The target was a YciI family protein from an unclassified Sphingobium.

Target sequence: MFIVSLHYIVDLPTVDSHMDAHVAWLKAGLADGWLLVAGRKVPRDGGILIARGVKADIEAKVATDPFVLNGVAEVTLTQFNPSFVADGLEFLKT

Starting minibinder: ESEEEEERRRAAEALRALLRARERREVRSRRARRVLRAAEYALRGMRRGSPAHREAFKPTAPLIRRVLRRHGLRRVLRFFEELERVARAR

The two are predicted to dock like this:
């Protein structure tokens, strides 16, 4: 599994001008099942994605984010094994 | 043919044209290839009838068209322009 950290490298008005495209992209990722969670950081200096799949595929998908394509955010990718999960989340260990 | 069926068909046509251009290595710029991979991702979803991928395509379409035009991919560009008209009507 992957934690994808987005760090904004432009001002918030510029981030907001790309937000609709980014949100639509998030919804596509959720519909395809590779994206599990997306949320805004607190404080608002970026976002966090939680994704599942093969590393090369996740890297390729994240590179298609409108925030990445338009230079709004930088990406840090952290891979982890979901060795322990809450009840009802066992599908994450496959 | 319904609007949904037309959109799916046009997405399939655009995708085939894009993949042929990639196979022929008609775009060599790393940045341009990233934009065209984003186009491919959206087109695959739209070919499946995904509304979410249509909505992701719409705001990215201007960037995709700019890349296609700059690299002389006029045939691919025409397919994208037609798809964009159908997608924006929905």

Structures and binding changes alike came from computational prediction, not from the lab.

We begin with Leu63Val, in the binder's third helix, where the leucine only grazed the target's Leu69 and Asn70. When it came to this mutation, predicted binding got far worse. The variant could not be placed reliably on the target. Valine is shorter than leucine and less comfortable in a helix, and either difference may have mattered.

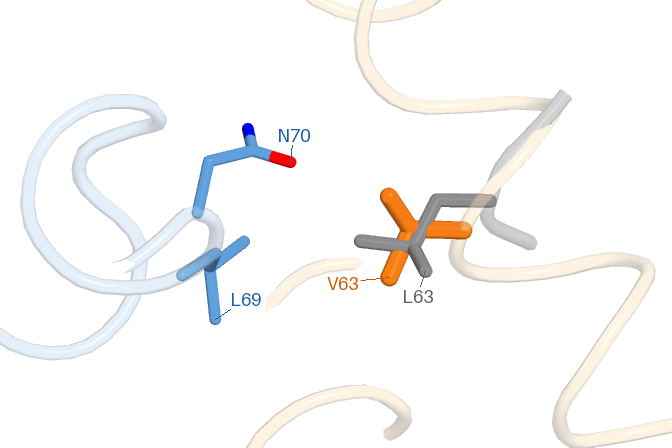
Leu63Val, with the old side chain in gray, the new one in orange, and the target's Leu69 and Asn70 in blue. Only one of the repeated predictions is pictured each time, with dashes for its possible hydrogen bonds; the description keeps to bonds found in a majority of the models.

Leu63Phe put an aromatic ring in place of that same leucine beside the target's Leu69 and Asn70. Of the two, the starting design and this variant, the better predicted binder was the starting design, which remained the current lead. Again no dependable complex emerged. With both a smaller and a larger residue losing, leucine's particular shape seemed to matter.

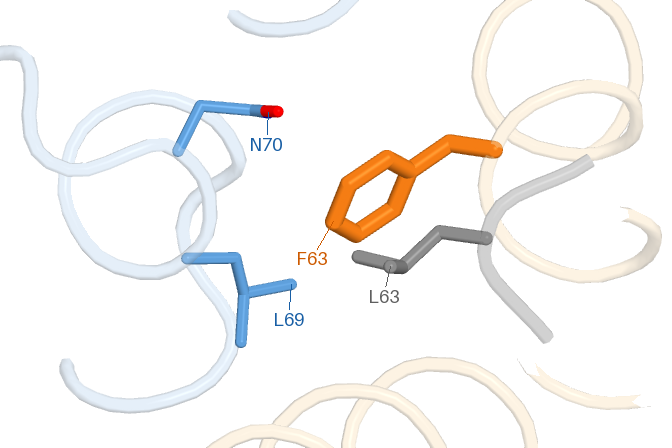
Leu63Phe beside the target's Leu69 and Asn70.

The next variant paired Tyr41Phe, in the second helix, with Ala52Pro, in the third. The tyrosine had hydrogen-bonded to the target's Asp32 and Trp34, and the alanine had rested against its Lys27 and Ala28. Following these mutations, predicted binding was enhanced, and both were carried forward. Phe41, lacking the hydroxyl, gave up those bonds and lay against the target's Trp25 and Ala28. Pro52 kept alanine's partners and added the target's Ala31. Extra nonpolar contact may have helped, though neither mutation could be credited alone.

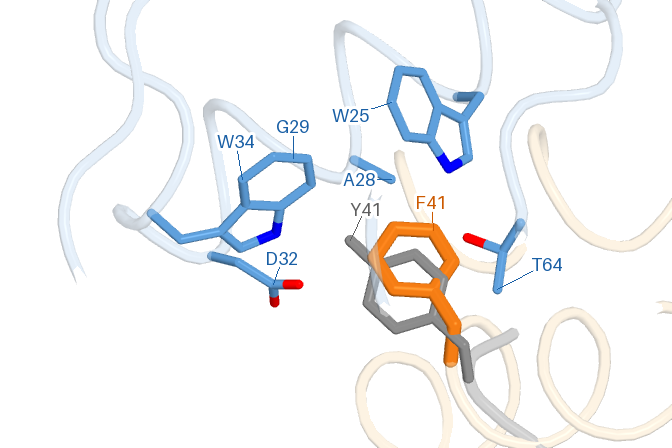
Tyr41Phe among the target's Trp25, Ala28, Asp32 and Trp34.

Arg37Ile replaced a second-helix arginine that just brushed the target's Thr64. This mutation was predicted to disfavor binding, and it was dropped. The isoleucine actually sat more firmly against Thr64, so the contacts did not explain the loss.

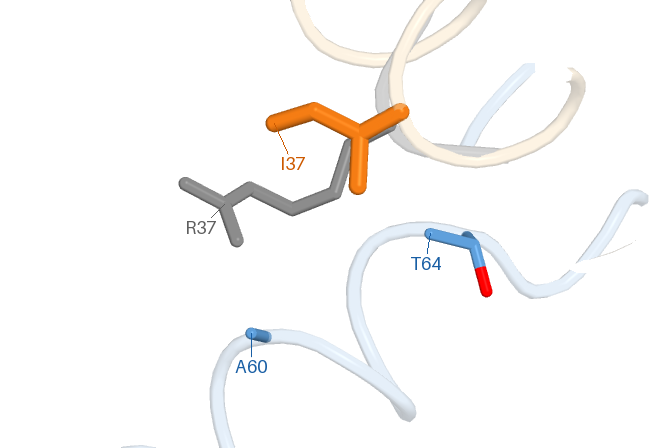
Arg37Ile near the target's Ala60 and Thr64.

Then came Ala38Ser, Phe41Val and Pro59Lys together. In the second helix, Ala38 had touched the target's Thr64, and Phe41 its Trp25 and Ala28; in the third, Pro59 had met its Ala21. The variant was predicted to bind far less strongly than the current lead. It had no trustworthy placement on the target. Removing an aromatic ring while making other contact points polar could have undermined the nonpolar packing, but the effects could not be separated.

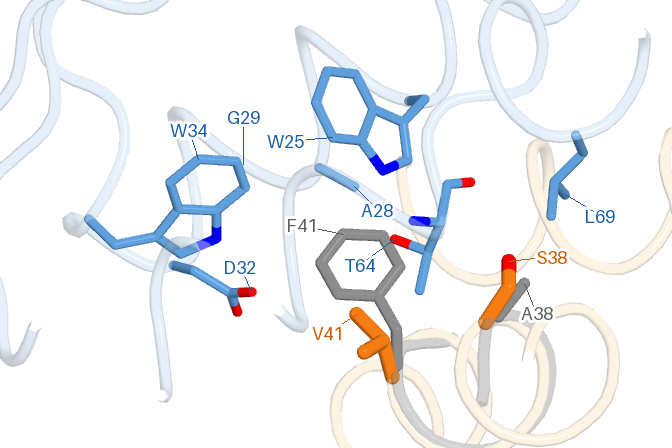
Phe41Val and Ala38Ser, laid onto the earlier design's pose, with the target's Trp25, Ala28 and Thr64.

Another variant combined Arg34Leu, Val35Trp and His53Lys. On the second helix, Arg34 had lightly touched the target's Thr64 and Leu69, and Val35 its Leu69. His53, on the third, had leaned on the target's Ala28 and hydrogen-bonded to its Asp32. In the prediction, the binder bearing these mutations underperformed the current lead by a wide margin. Its position on the target was uncertain, leaving tryptophan's bulk and the loss of the histidine as possible causes only.

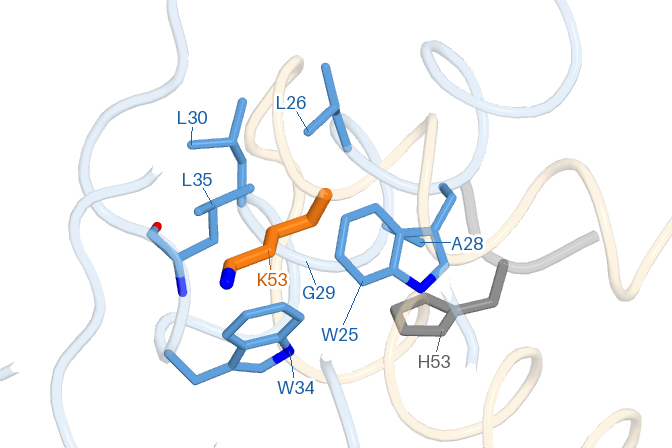
His53Lys, laid onto the earlier design's pose, near the target's Trp25, Ala28, Gly29 and Trp34.

Ala89Ser changed a fourth-helix residue that had no lasting contact with the target. Now, with this mutation, predicted binding stayed about where it was, and the current lead stood. The serine found no partner either, so its hydroxyl presumably had little to offer.

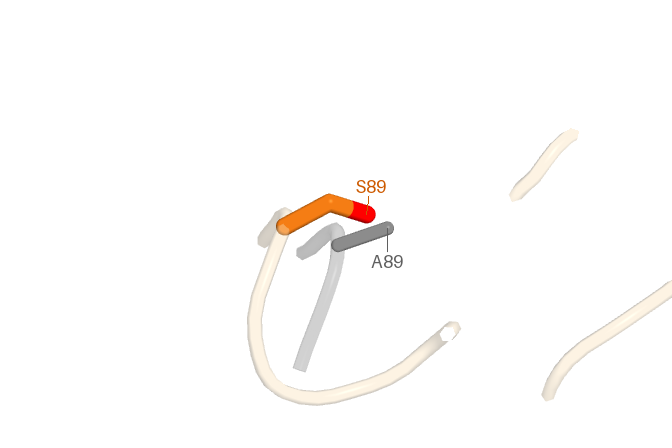
Ala89Ser, with no target residue close enough to draw.

Next were Arg34Tyr, His53Val and Glu55Val. Arg34 had skimmed the target's Thr64 and Leu69, His53 had engaged its Ala28 and Asp32, and Glu55, in the third helix, had just reached its Ala24. Between the current lead and this variant, the better predicted binder was the current lead, by far. No reliable arrangement was found. Valine's side chain cannot reproduce histidine's hydrogen bond, and two new valines might also have weakened the third helix.

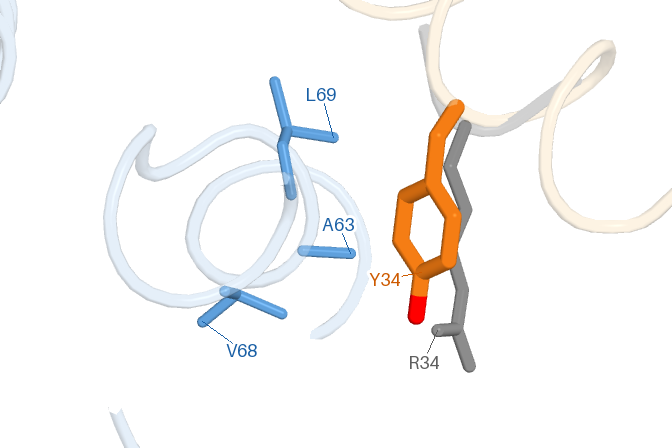
Arg34Tyr, laid onto the earlier design's pose, with the target's Ala63, Val68 and Leu69.

Arg31Met altered a second-helix arginine in faint contact with the target's Leu69. Following this mutation, computed binding was sharply reduced. Yet the methionine settled against Leu69, so lost packing was no explanation. Perhaps arginine's charged, hydrogen-bonding tip supplied something that a nonpolar chain could not.

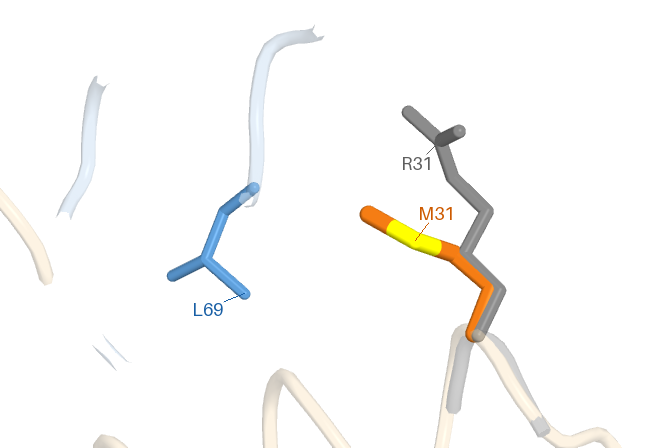
Arg31Met beside the target's Leu69.

Ala56Tyr enlarged a third-helix residue that had sat against the target's Ala24. This mutation within the binding region was predicted to favor binding, and the variant became the current lead. The tyrosine kept Ala24, reached the target's Trp25 and Pro66, and hydrogen-bonded to the backbone of its Thr64. Elsewhere, the binder's Ala38 gained the target's Leu69 and Phe41 gained its Thr64, while Pro52 lost its Ala31. The ring probably covered a nonpolar patch that alanine was too small to reach.

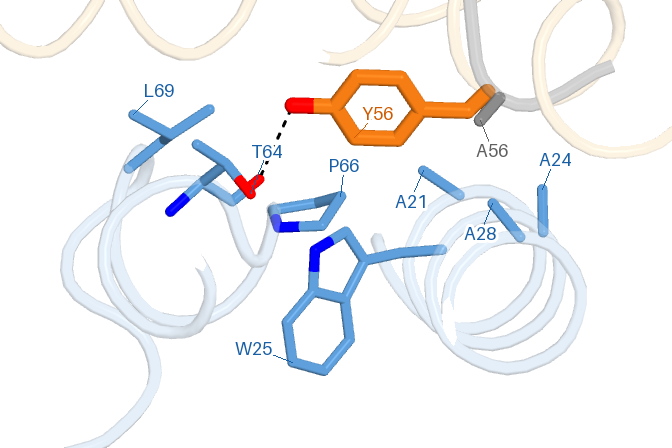
Ala56Tyr among the target's Ala24, Trp25, Thr64 and Pro66.

Tyr56Phe then removed just the hydroxyl that had bonded to the target's Thr64 backbone. This variant was expected to bind about as strongly as the current lead, and the tyrosine stayed. Phenylalanine still covered the target's Ala24, Trp25 and Pro66, although the hydrogen bond disappeared, along with the contacts just gained by the binder's Ala38 and Phe41. That suggested that the ring supplied most of the benefit.

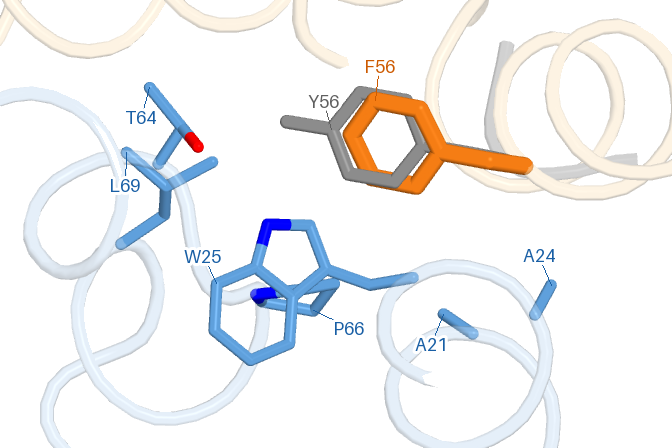
Tyr56Phe with the target's Ala24, Trp25, Thr64 and Pro66.

Pro59Gln exchanged the third-helix proline that had rested on the target's Ala21. The binder bearing it outperformed the current lead in predicted binding and took its place. Glutamine touched both Asp20 and Ala21 of the target, while the binder's Glu55 and Leu63 closed onto the target's Ala24 and Leu69, respectively. Because proline interrupts a helix's backbone hydrogen bonds, replacing it may have let the neighboring turns seat better; the longer side chain may also have helped.

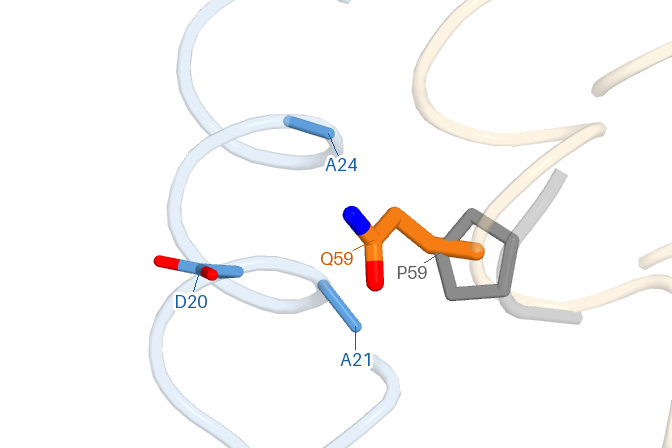
Pro59Gln near the target's Asp20, Ala21 and Ala24.

The following variant carried Phe41Tyr, Leu43Ala and Phe80Val. Phe41 had lain against the target's Trp25, Ala28 and Thr64, whereas Leu43, in the second helix, and Phe80, in the fourth, had no regular target partners. When it came to this combination, modelled binding got better, and all three mutations were kept. The restored Tyr41 hydrogen-bonded to the target's Asp32 and Trp34 and pressed against its Lys61 and Thr64. The binder's Pro52 regained the target's Ala31, and Ala38 lost its contact with Leu69. The recovered bonds were a plausible reason, but the two smaller residues could also have adjusted how the binder's helices fitted together.

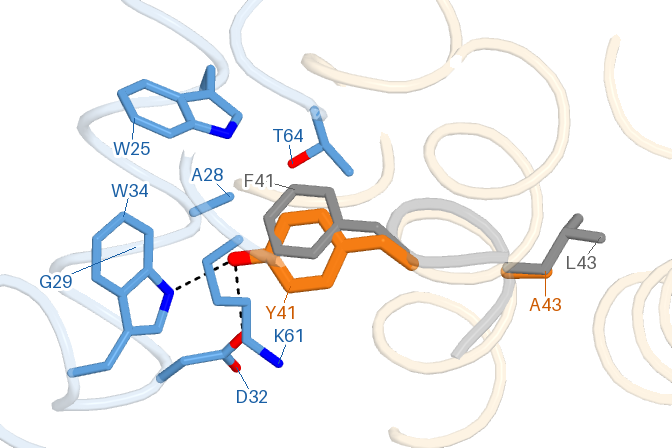
Phe41Tyr and Leu43Ala, with the target's Asp32, Trp34, Lys61 and Thr64.

Glu1Met, at the binder's amino terminus, came with Glu82Arg, in the fourth helix. Neither glutamate had consistently touched the target. Of the current lead and this variant, neither was clearly the better predicted binder, so the mutations were left behind. Both new residues also stayed off the interface, which probably explained the tie.

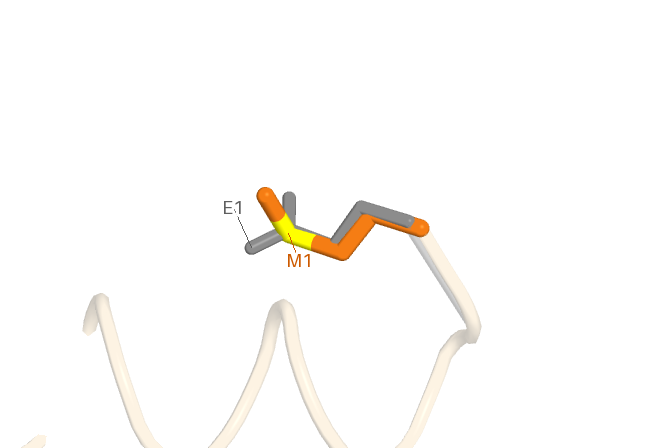
Glu1Met, with no target residue near enough to show.

Glu82Arg was then made alone, reversing the charge at that same noncontacting position. Following this mutation, predicted binding was essentially unaltered, and the glutamate was retained. The arginine formed no stable contact with the target, suggesting that charge here mattered little.

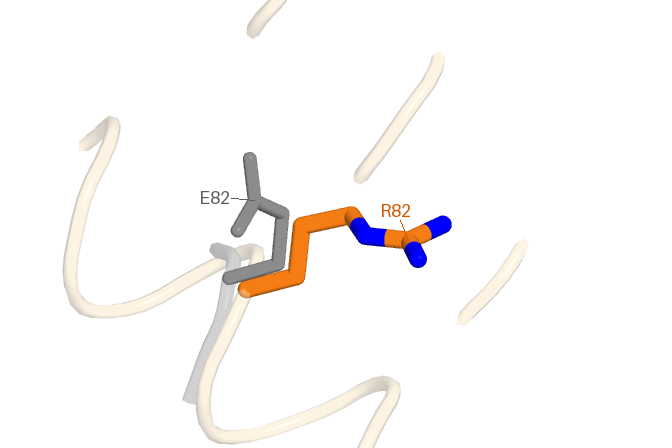
Glu82Arg, with no target residue within drawing range.

Arg37Tyr, Ala38Lys and Arg48Tyr all fell in the second helix. Arg37 had grazed the target's Thr64, Ala38 had sat against it, and Arg48 had formed a salt bridge with the target's Asp32. Together these mutations were predicted to disfavor binding strongly. No credible complex was obtained. Tyrosine cannot supply the positive charge that paired with the aspartate, and lysine may have been too long for alanine's space, but no single cause was isolated.

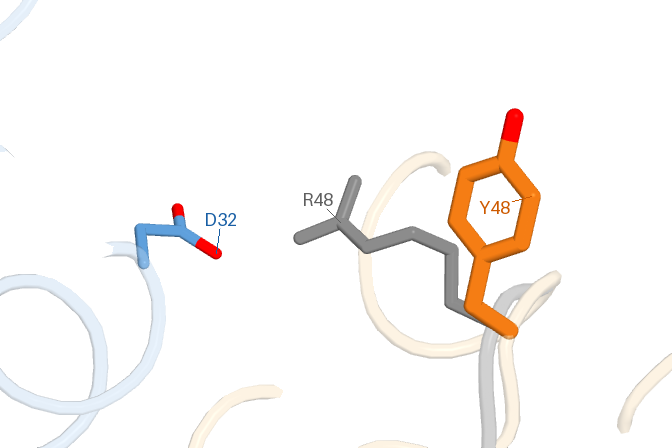
Arg48Tyr, laid onto the earlier design's pose, beside the target's Asp32.

Ala14Phe put a large ring on the first helix, where alanine had made no sustained target contact. The variant was computed to bind about as strongly as the current lead and was not adopted. The ring did not engage the target either, so the added nonpolar surface apparently went unused.

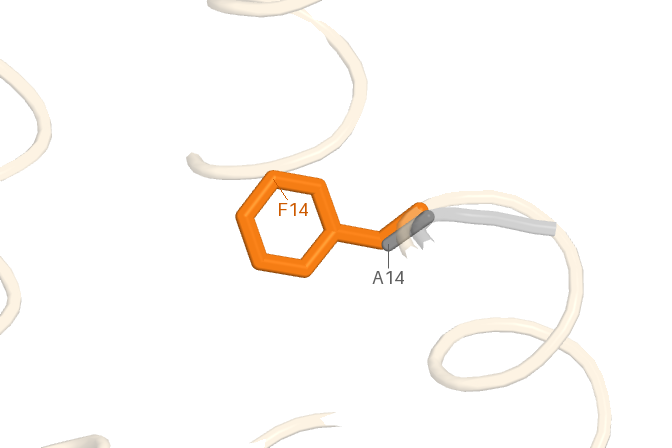
Ala14Phe, with no target residue close enough to appear.

Lys58Ile changed a third-helix lysine that, despite adjoining the binder's Gln59, had no consistent target partner. The binder bearing it performed like the current lead in the prediction, and the lysine stayed. Isoleucine likewise made no lasting contact, probably because consecutive residues in a helix point in different directions.

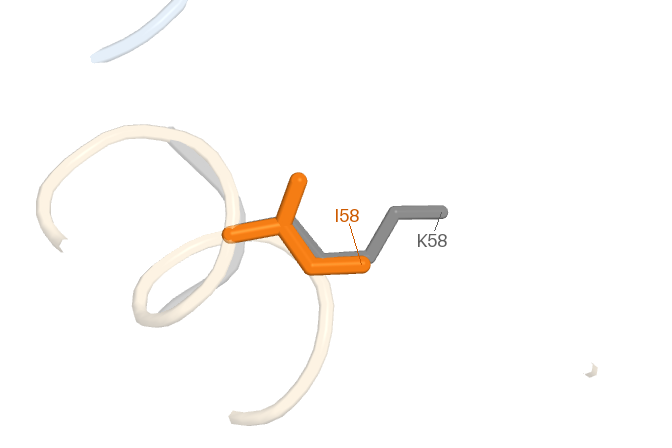
Lys58Ile, with no target residue near enough to include.

Val35Ile, Ala38Ile and Gln59Val arrived together. Val35 had brushed the target's Leu69, Ala38 had touched its Thr64, and Gln59 had spanned its Asp20 and Ala21. Now, with these mutations, predicted binding got far worse. Ile35 still only grazed Leu69, but Ile38 met both Thr64 and Leu69, and the binder's Arg34 and Tyr41 gained the target's Leu69 and Ala28, respectively. Along the third helix, however, Val59 held only the target's Ala21, and the binder's Pro52, Glu55 and Leu63 lost their respective contacts with the target's Ala28, Ala24 and Leu69. Added bulk on the second helix may have levered the third away, or valine may have disturbed that helix directly.

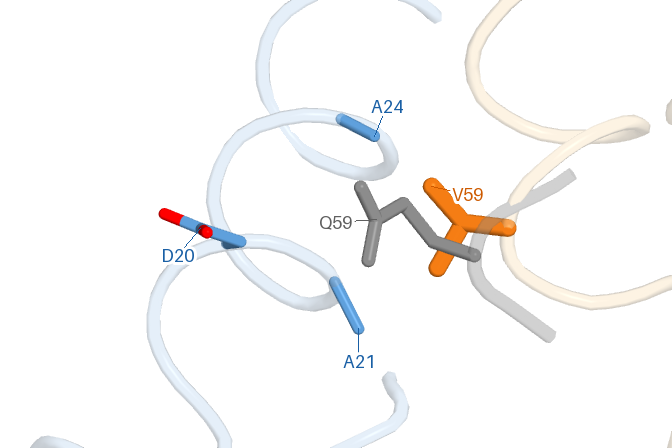
Gln59Val with the target's Asp20, Ala21 and Ala24.

The best design overall therefore carried Leu43Ala, Ala52Pro, Ala56Tyr, Pro59Gln and Phe80Val, with position 41 back at its original tyrosine. It was predicted to bind far better than the starting design, and its interface was modelled with confidence.

Final sequence: ESEEEEERRRAAEALRALLRARERREVRSRRARRVLRAAEYAARGMRRGSPPHREYFKQTAPLIRRVLRRHGLRRVLRFVEELERVARAR

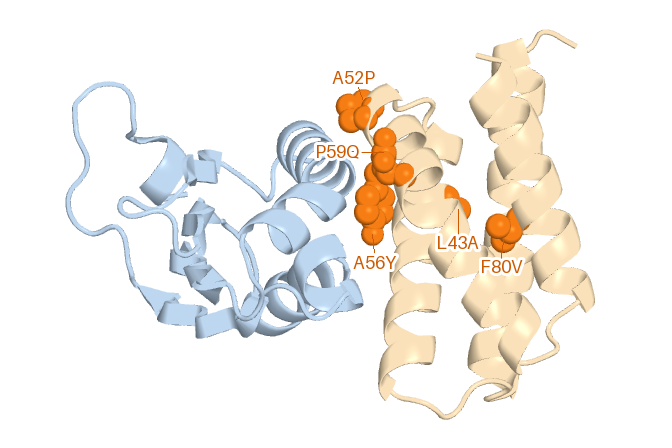
The whole final complex, with the target in pale blue, the binder in pale orange, and side chains that differ from the start as orange spheres.

So what did this target want from a binder? The predictions favored an interface carried by the second and third helices. The clearest gains came from an aromatic ring at position 56, tyrosine or phenylalanine, over the target's Ala24, Trp25 and Pro66, and from glutamine in place of proline at 59, against its Asp20 and Ala21. Around them, the binder's Pro52 covered the target's Lys27, Ala28 and Ala31, Glu55 met its Ala24, and Leu63 met its Leu69.

The favored design also gave the target's Asp32 polar partners: a salt bridge from Arg48 and hydrogen bonds from His53 and Tyr41, with that tyrosine also bonding to the target's Trp34. It kept a small alanine at 38 against the target's Thr64. These positions were only ever changed alongside others, so their individual importance remained less certain.

The predictions argued against valine or phenylalanine at 63, isoleucine at 37, and methionine at 31, where the arginine ended up hydrogen-bonded to the backbone of the target's Leu69. All of these positions had looked marginal at first, so a light contact was no guarantee that a residue could be replaced. Every combination that replaced Ala38, Arg48 or His53 also fared far worse, while variants confined to positions off the interface left predicted binding about the same.